Client: The target is a Rap1a/Tai family immunity protein from Methylobacterium: MSWCRLHARPLRAAFGGMLLLGMLSVPVQAAPEGETSADIIEGCNQFIKFSRKGTPPRDADKLRRVGECIGAVRTTLAFVVRDDAVCPPPHAKLVDAAIIFSLHILQHPEELRENYVVVIQSALVGAWPCRPSKSL

The starting nanobody, numbered sequentially along its chain, is: EVQLVESGGGLVQAGESLRLSCAASGSLSDVLAMGWYRQPPGKQREGVAAIFSNGLKLYAESVKGRFAISKANAKNTVYLQMNSLRPEDTAVYYCKVVELEADYWGQGTQVTVSS

Modelled complex:
Amino acid sequence: MSWCRLHARPLRAAFGGMLLLGMLSVPVQAAPEGETSADIIEGCNQFIKFSRKGTPPRDADKLRRVGECIGAVRTTLAFVVRDDAVCPPPHAKLVDAAIIFSLHILQHPEELRENYVVVIQSALVGAWPCRPSKSL
Amino acid sequence: EVQLVESGGGLVQAGESLRLSCAASGSLSDVLAMGWYRQPPGKQREGVAAIFSNGLKLYAESVKGRFAISKANAKNTVYLQMNSLRPEDTAVYYCKVVELEADYWGQGTQVTVSS
Repeated sequence: MSWCRLHARPLRAAFGGMLLLGMLSVPVQAAPEGETSADIIEGCNQFIKFSRKGTPPRDADKLRRVGECIGAVRTTLAFVVRDDAVCPPPHAKLVDAAIIFSLHILQHPEELRENYVVVIQSALVGAWPCRPSKSL
Repeated sequence: EVQLVESGGGLVQAGESLRLSCAASGSLSDVLAMGWYRQPPGKQREGVAAIFSNGLKLYAESVKGRFAISKANAKNTVYLQMNSLRPEDTAVYYCKVVELEADYWGQGTQVTVSS
């Protein structure tokens, strides 16, 4: 599992041949295609919408985008809760995490261009911080 | 170089309406979102409404049902219709445009709602 080890965002041109430009540079290990917050946010708003109405969308594309949001939010939440980075309240629902993500994007719209996992993590940490130990 | 110019602010009484406009001077490319942000006196700037390139709209809970965001793509202009204004809506309102590689802020327009 060496990708965690100094996968360093850019391999840094320190080793890439910048001369031929790119090749230069770094064979970029991009995040999976279409994995920005912009790619996920529409599905999350559809998820929030149908959760409030109680009726799922009939359109297959909308259903797929809802599934992408649910998967993105659920998986991210599971990791950050396991790592004690996020402490949801006892009655929290998955749709609450989607709402938190959408409201975070409203406050930070420049993050539409960023990776959705990073952004959802940031939103959840901000909304559901863990408190220090209560020892007295 | 893109410049954002807000207009439509002013002084109004509670219950009245205002319409803000924000026009971009210069070339925009790859716009992801346009939105309105406000800074009430003595408070931090907060998001009010945003409209995404695909037409998706987001609103702060405090303005849902009263404010409406829209855009005119051909003019690179975003609007904020503000109805049923309250004294707590008093703030400097800023326009923001988010592109793939850059953000732009307007200079702000004052909205004052008297009781």

Consultant: All structures and outcomes here are computed predictions, with nothing measured in an assay.

Client: The first step is Phe52→Leu + Leu58→Ile in the binder's CDR2. Phe52 rests against the target's Ile41, Ile105 and Leu112, and Leu58 against its Ser102 and Leu106. What happens?

Consultant: The pair is predicted to improve binding and gives us the working design. Leu52 keeps the target's Ile41 and Leu112, while Ile58 keeps Leu106. Both remain hydrophobic and may fit this helical surface more comfortably, but neither can be credited separately.

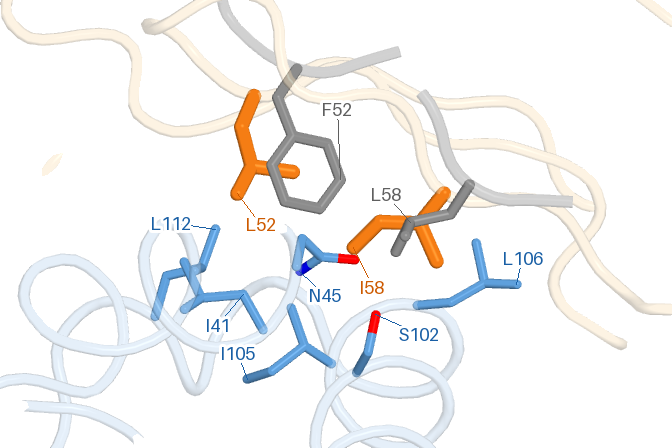
Phe52→Leu + Leu58→Ile near the target's Ile41, Ser102, Ile105, Leu106 and Leu112, with old side chains gray, new ones orange and target residues blue. Here and below, any dashes link polar atoms that lie close in one sampled model; only those that persist from model to model count as bonds in the text.

Client: In CDR3, the backbone of Leu100 hydrogen-bonds to the target's Arg113. What does Leu100→Asp do?

Consultant: It is predicted to be harmless but no help, so Leu100 stays. Aspartate only grazes Arg113. An acid could pair with arginine, but no salt bridge appears, which may be why the charge earns nothing.

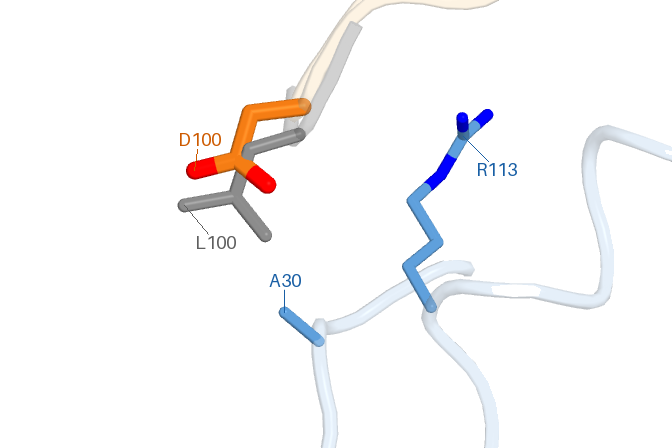
Leu100→Asp with the target's Ala30 and Arg113.

Client: And Asn54→Thr + Leu100→Glu? Asn54, in CDR2, hydrogen-bonds to the target's Glu42, and Leu100 has that backbone bond to Arg113.

Consultant: The ranking is about level, and neither mutation is kept. Thr54 preserves the bond to Glu42 and also packs against it, so its hydroxyl seems a workable substitute for the amide. Glu100, despite reaching farther than aspartate, still makes little contact with Arg113.

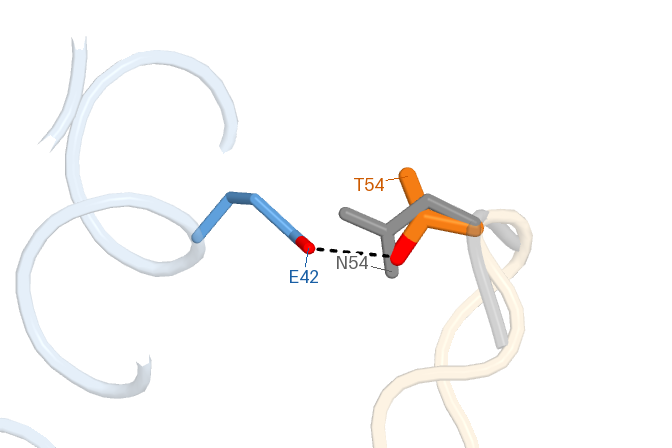
Asn54→Thr beside the target's Glu42.

Client: The binder's Ile58 lies against the target's Leu106. How does Ile58→Val fare?

Consultant: It ranks far lower, and Ile58 stays. The prediction finds no reliable way to place the binder, so there are no new contacts to read. Valine is just one carbon smaller, which suggests that this position needs enough hydrophobic reach to meet Leu106.

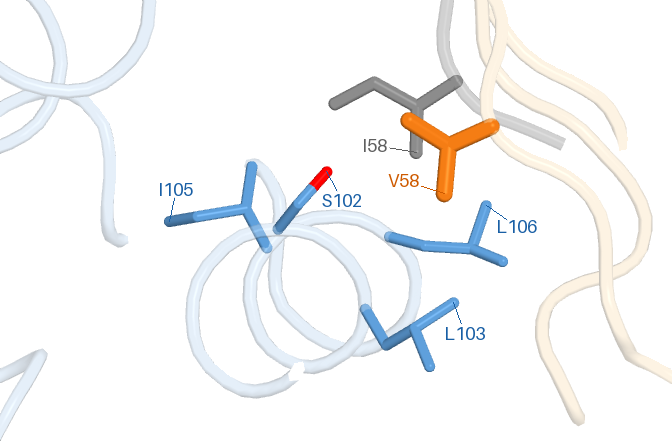
Ile58→Val with the target's Ser102, Leu103, Ile105 and Leu106.

Client: Asp103, in CDR3, forms a salt bridge with the target's Arg113 but also sits near the like-charged Glu110. What about Asp103→Ile?

Consultant: That is predicted to impair binding severely and is dropped. The binding arrangement again becomes too uncertain to describe. Isoleucine would remove any repulsion from Glu110, but it would also put a hydrocarbon beside two charged groups with no way to bond to either.

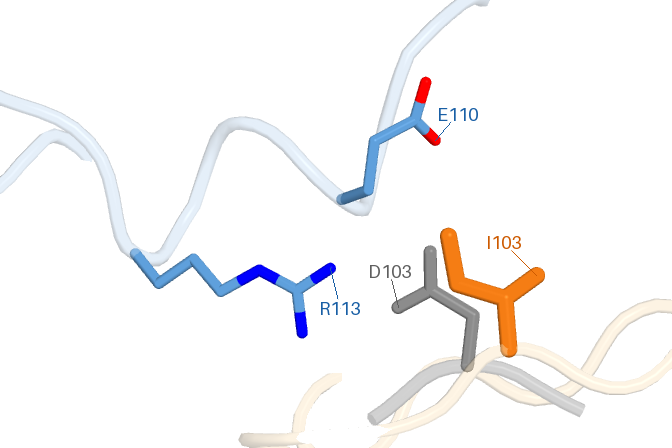
Asp103→Ile near the target's Glu110 and Arg113.

Client: Back in CDR2, Leu56 packs against the target's Ile41 and Asn45. Does Leu56→Val matter?

Consultant: Predicted binding hardly changes, and the working design keeps leucine. Val56 trades the target's Ile41 for Glu42 and still meets Asn45, while the binder's Ile58 picks up the target's Ile105. The gains and losses seem to cancel.

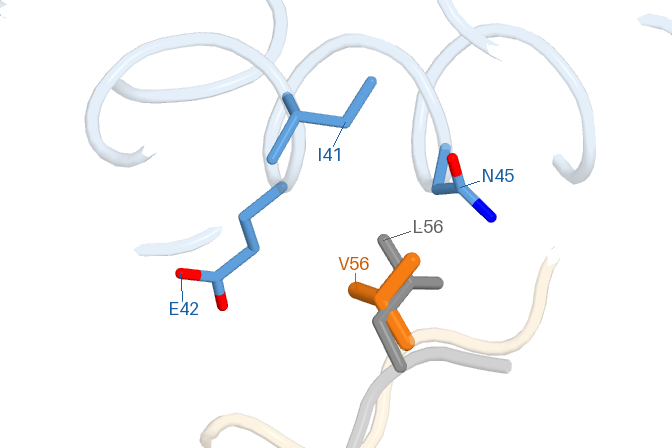
Leu56→Val with the target's Ile41, Glu42 and Asn45.

Client: What if that same leucine, against the target's Ile41 and Asn45, changes by Leu56→Ser?

Consultant: This ranks higher, and Ser56 joins the working design. Serine only brushes the target's Glu42 and Asn45, but the binder's Asn54 now packs against Glu42. A small polar residue probably suits these polar neighbors better than leucine or valine, and may let the loop settle closer.

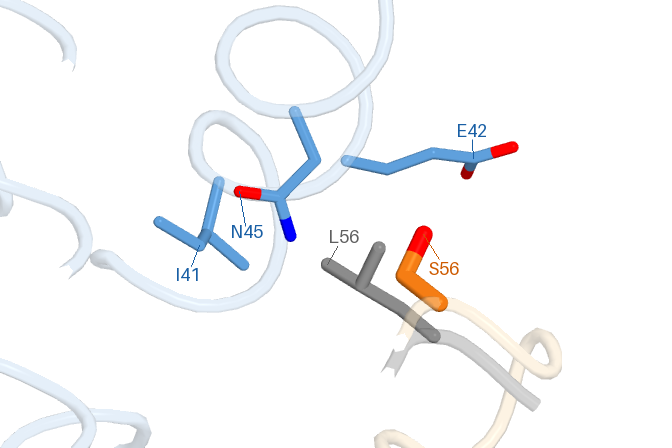
Leu56→Ser with the target's Ile41, Glu42 and Asn45.

Client: Tyr59, also in CDR2, makes only glancing contact with the target's Leu103 and Leu106. How about Tyr59→Trp?

Consultant: The mutation is predicted to be harmful, so Tyr59 remains. Tryptophan is just as marginal against those leucines, and its larger ring adds no packing. The contacts don't explain the decline.

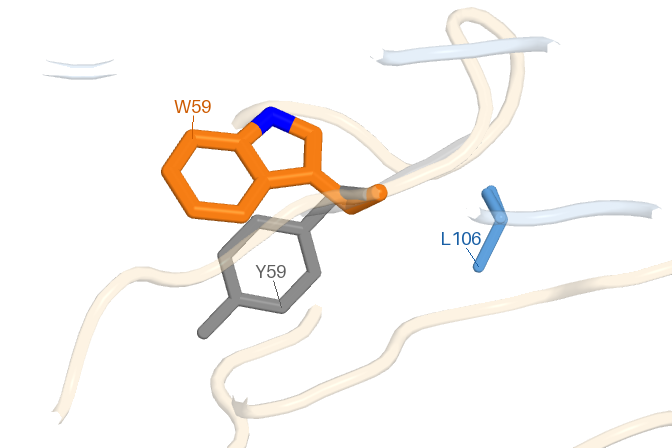
Tyr59→Trp near the target's Leu106.

Client: In the working design, Ile58 touches both Ser102 and Leu106 of the target. What comes of Ile58→Ser?

Consultant: A large drop in predicted binding, and isoleucine is retained. Ser58 hydrogen-bonds to the target's Ser102 but gives up the packing on Leu106. Together with the valine result, this suggests that a sizable hydrophobic side chain matters more here than an added polar bond.

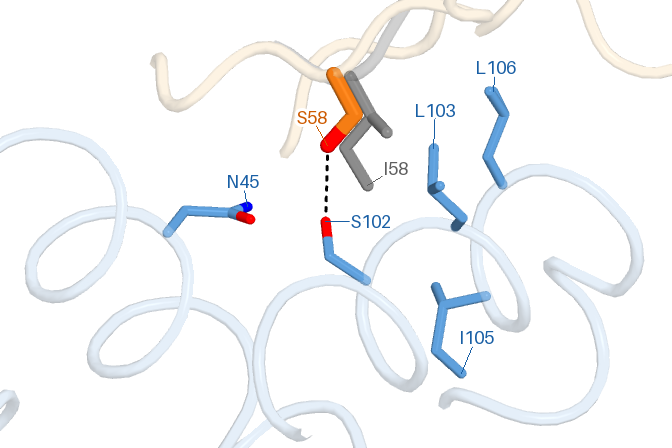
Ile58→Ser among the target's Asn45, Ser102, Leu103, Ile105 and Leu106.

Client: Consider Asn54→Ser + Ser56→Val. Asn54 bonds to and packs against the target's Glu42, while Ser56 lightly touches Glu42 and Asn45.

Consultant: Together they rank much lower, and both are discarded. Ser54 loses the hydrogen bond and hardly reaches Glu42, while Val56 packs on Asn45. The lost bond and the return of a nonpolar residue at 56 could each contribute, and this step cannot separate them.

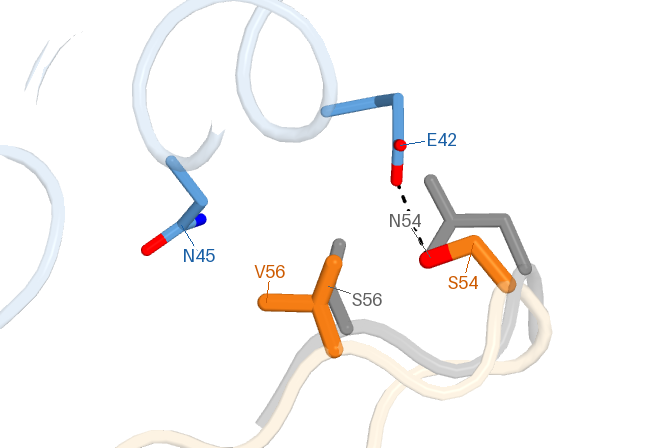
Asn54→Ser + Ser56→Val beside the target's Glu42 and Asn45.

Client: Over in CDR1, Ala33 scarcely reaches the target's Leu112. What does Ala33→Leu bring?

Consultant: It is predicted to be helpful and is carried forward. Leu33 packs against both Pro109 and Leu112 of the target. The longer side chain probably fills space that alanine leaves empty over this hydrophobic patch.

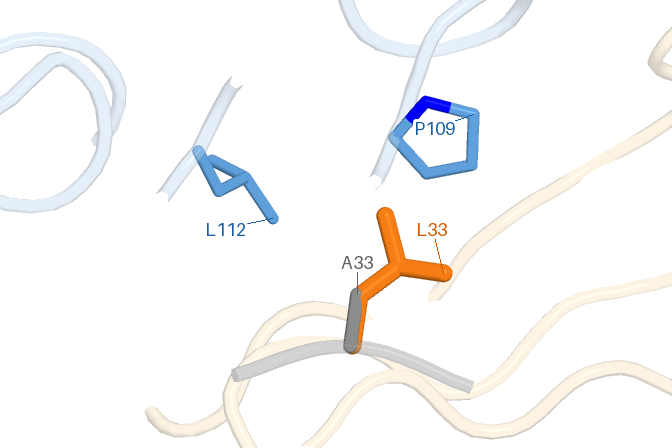
Ala33→Leu with the target's Pro109 and Leu112.

Client: Val98, in CDR3, also sits against the target's Pro109. How does Val98→Trp turn out?

Consultant: It is predicted to impair binding heavily, so Val98 stays. Tryptophan still meets Pro109, and the binder's Glu61 gains contact with the target's Leu103. However, the binder's Lys96 loses both its packing on Pro109 and its salt bridge to Glu110. The bulky ring likely crowds this spot and shifts the interface.

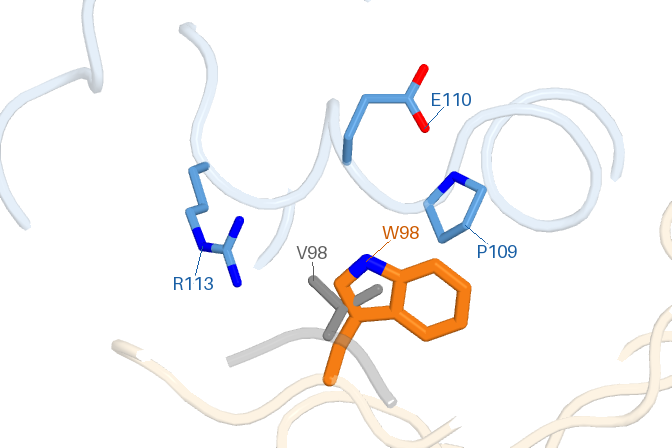
Val98→Trp with the target's Pro109, Glu110 and Arg113.

Client: The binder's Asp103 still has its salt bridge to the target's Arg113. What is the result of Asp103→Gly?

Consultant: It ranks far below the working design and is set aside. With no side chain, glycine is left almost out of touch with Arg113. Like isoleucine, it offers no polar side chain to the arginine, and it may also loosen the loop.

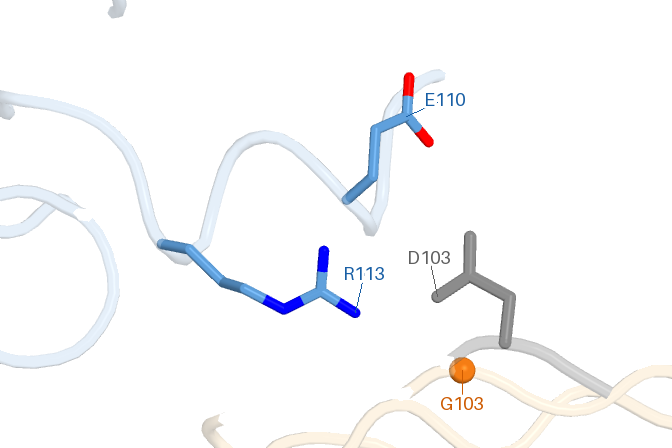
Asp103→Gly near the target's Glu110 and Arg113.

Client: In the current model, the binder's Ser56 hydrogen-bonds to the target's Asn45. What about Ser56→Val alone?

Consultant: That ranks lower, and serine is kept. Valine packs against Asn45 but cannot replace the hydrogen bond. This fits the earlier steps, where valine is level with leucine and serine is ahead, so polarity seems to be the advantage.

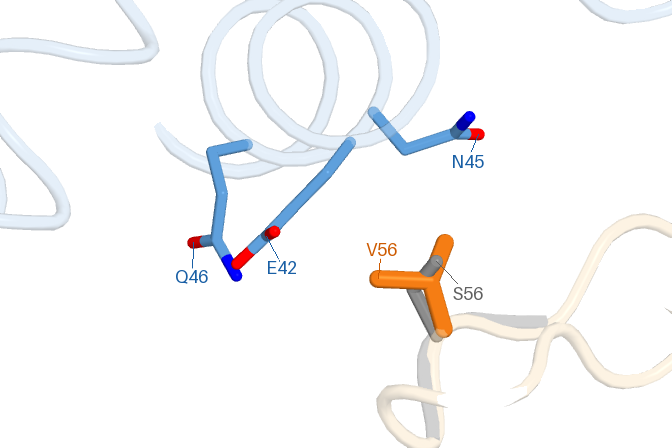
Ser56→Val with the target's Glu42, Asn45 and Gln46.

Client: Returning to Leu100 in CDR3, with its backbone bond to the target's Arg113, what does Leu100→Lys do?

Consultant: It is predicted to improve binding, and Lys100 enters the working design. Lysine makes only faint contact with Arg113, much as the two acids do. The contacts don't account for the gain, especially with a positive charge placed near an arginine.

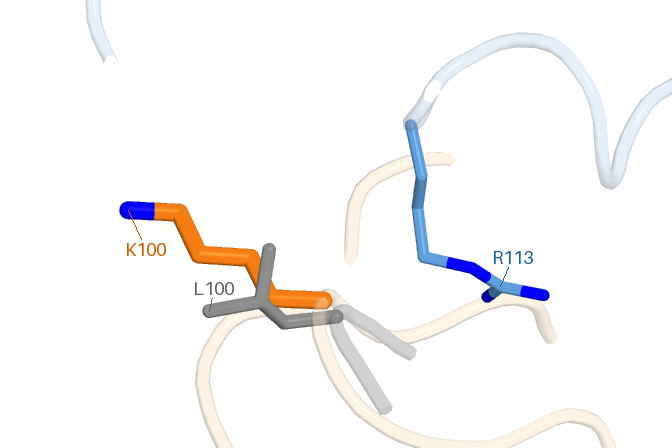
Leu100→Lys beside the target's Arg113.

Client: And Asp103→Ser, replacing the binder's salt bridge partner for the target's Arg113?

Consultant: The change is predicted to be harmless, with no clear gain, so Asp103 stays. Ser103 hydrogen-bonds to both Glu110 and Arg113 of the target and packs against Glu110. Given the isoleucine and glycine results, this position appears to need a polar side chain, though not necessarily a charged one.

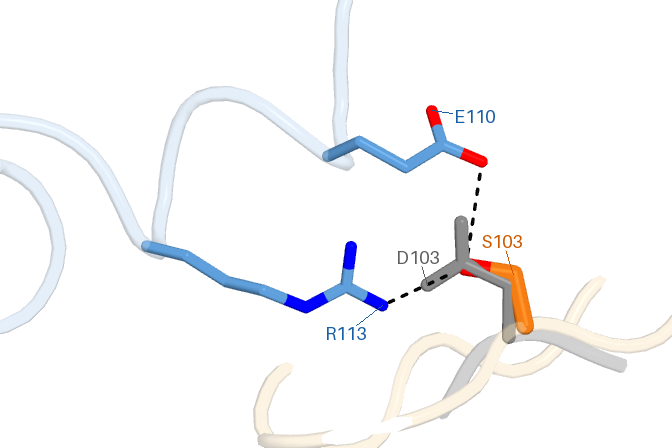
Asp103→Ser with the target's Glu110 and Arg113.

Client: Which design is best overall?

Consultant: The one carrying Ala33→Leu + Phe52→Leu + Leu56→Ser + Leu58→Ile + Leu100→Lys. It ranks far above the start, and its interface is predicted with confidence. Its sequence is: EVQLVESGGGLVQAGESLRLSCAASGSLSDVLLMGWYRQPPGKQREGVAAILSNGSKIYAESVKGRFAISKANAKNTVYLQMNSLRPEDTAVYYCKVVEKEADYWGQGTQVTVSS

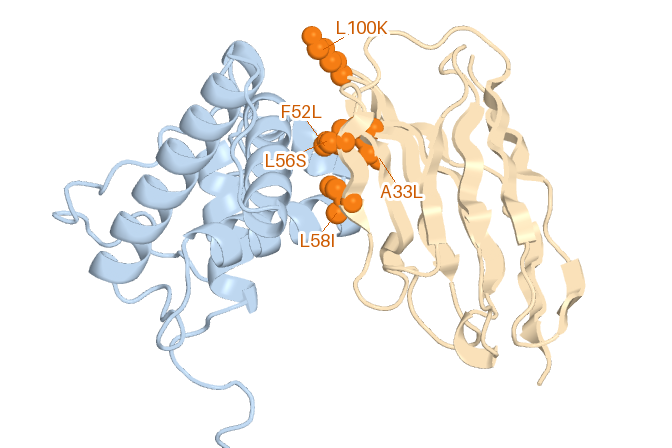
The whole final complex, with the target pale blue, the binder pale orange and the side chains that differ from the start as orange spheres.

Client: So what does this target want from a binder?

Consultant: The predictions favor well-fitted hydrophobic side chains over its helices. The binder's Leu32 and Leu33 cover the target's Leu112, Leu52 meets Ile41, and Ile58 meets Ser102 and Leu106. Around the target's Pro109 sit the binder's Leu33, Tyr37, Lys96 and Val98.

Polar partners are favored alongside that packing: binder Asn54 for target Glu42, Ser56 for Asn45, and aspartate or serine at 103 for Arg113. Threonine at 54 also looks tolerable, though it appears only in a pair. Lysine is preferred at binder position 100, for unclear reasons. Hydrogen bonds involving backbone atoms join binder Tyr37 to target Leu106, Gly47 to Gln107 and Glu99 to Arg113, but no step tests those binder positions.

In the binder, the predictions argue against shrinking Ile58 to valine or serine, putting tryptophan at 59 or 98, making 56 nonpolar, or leaving 103 without a side chain that can bond to the target's Arg113.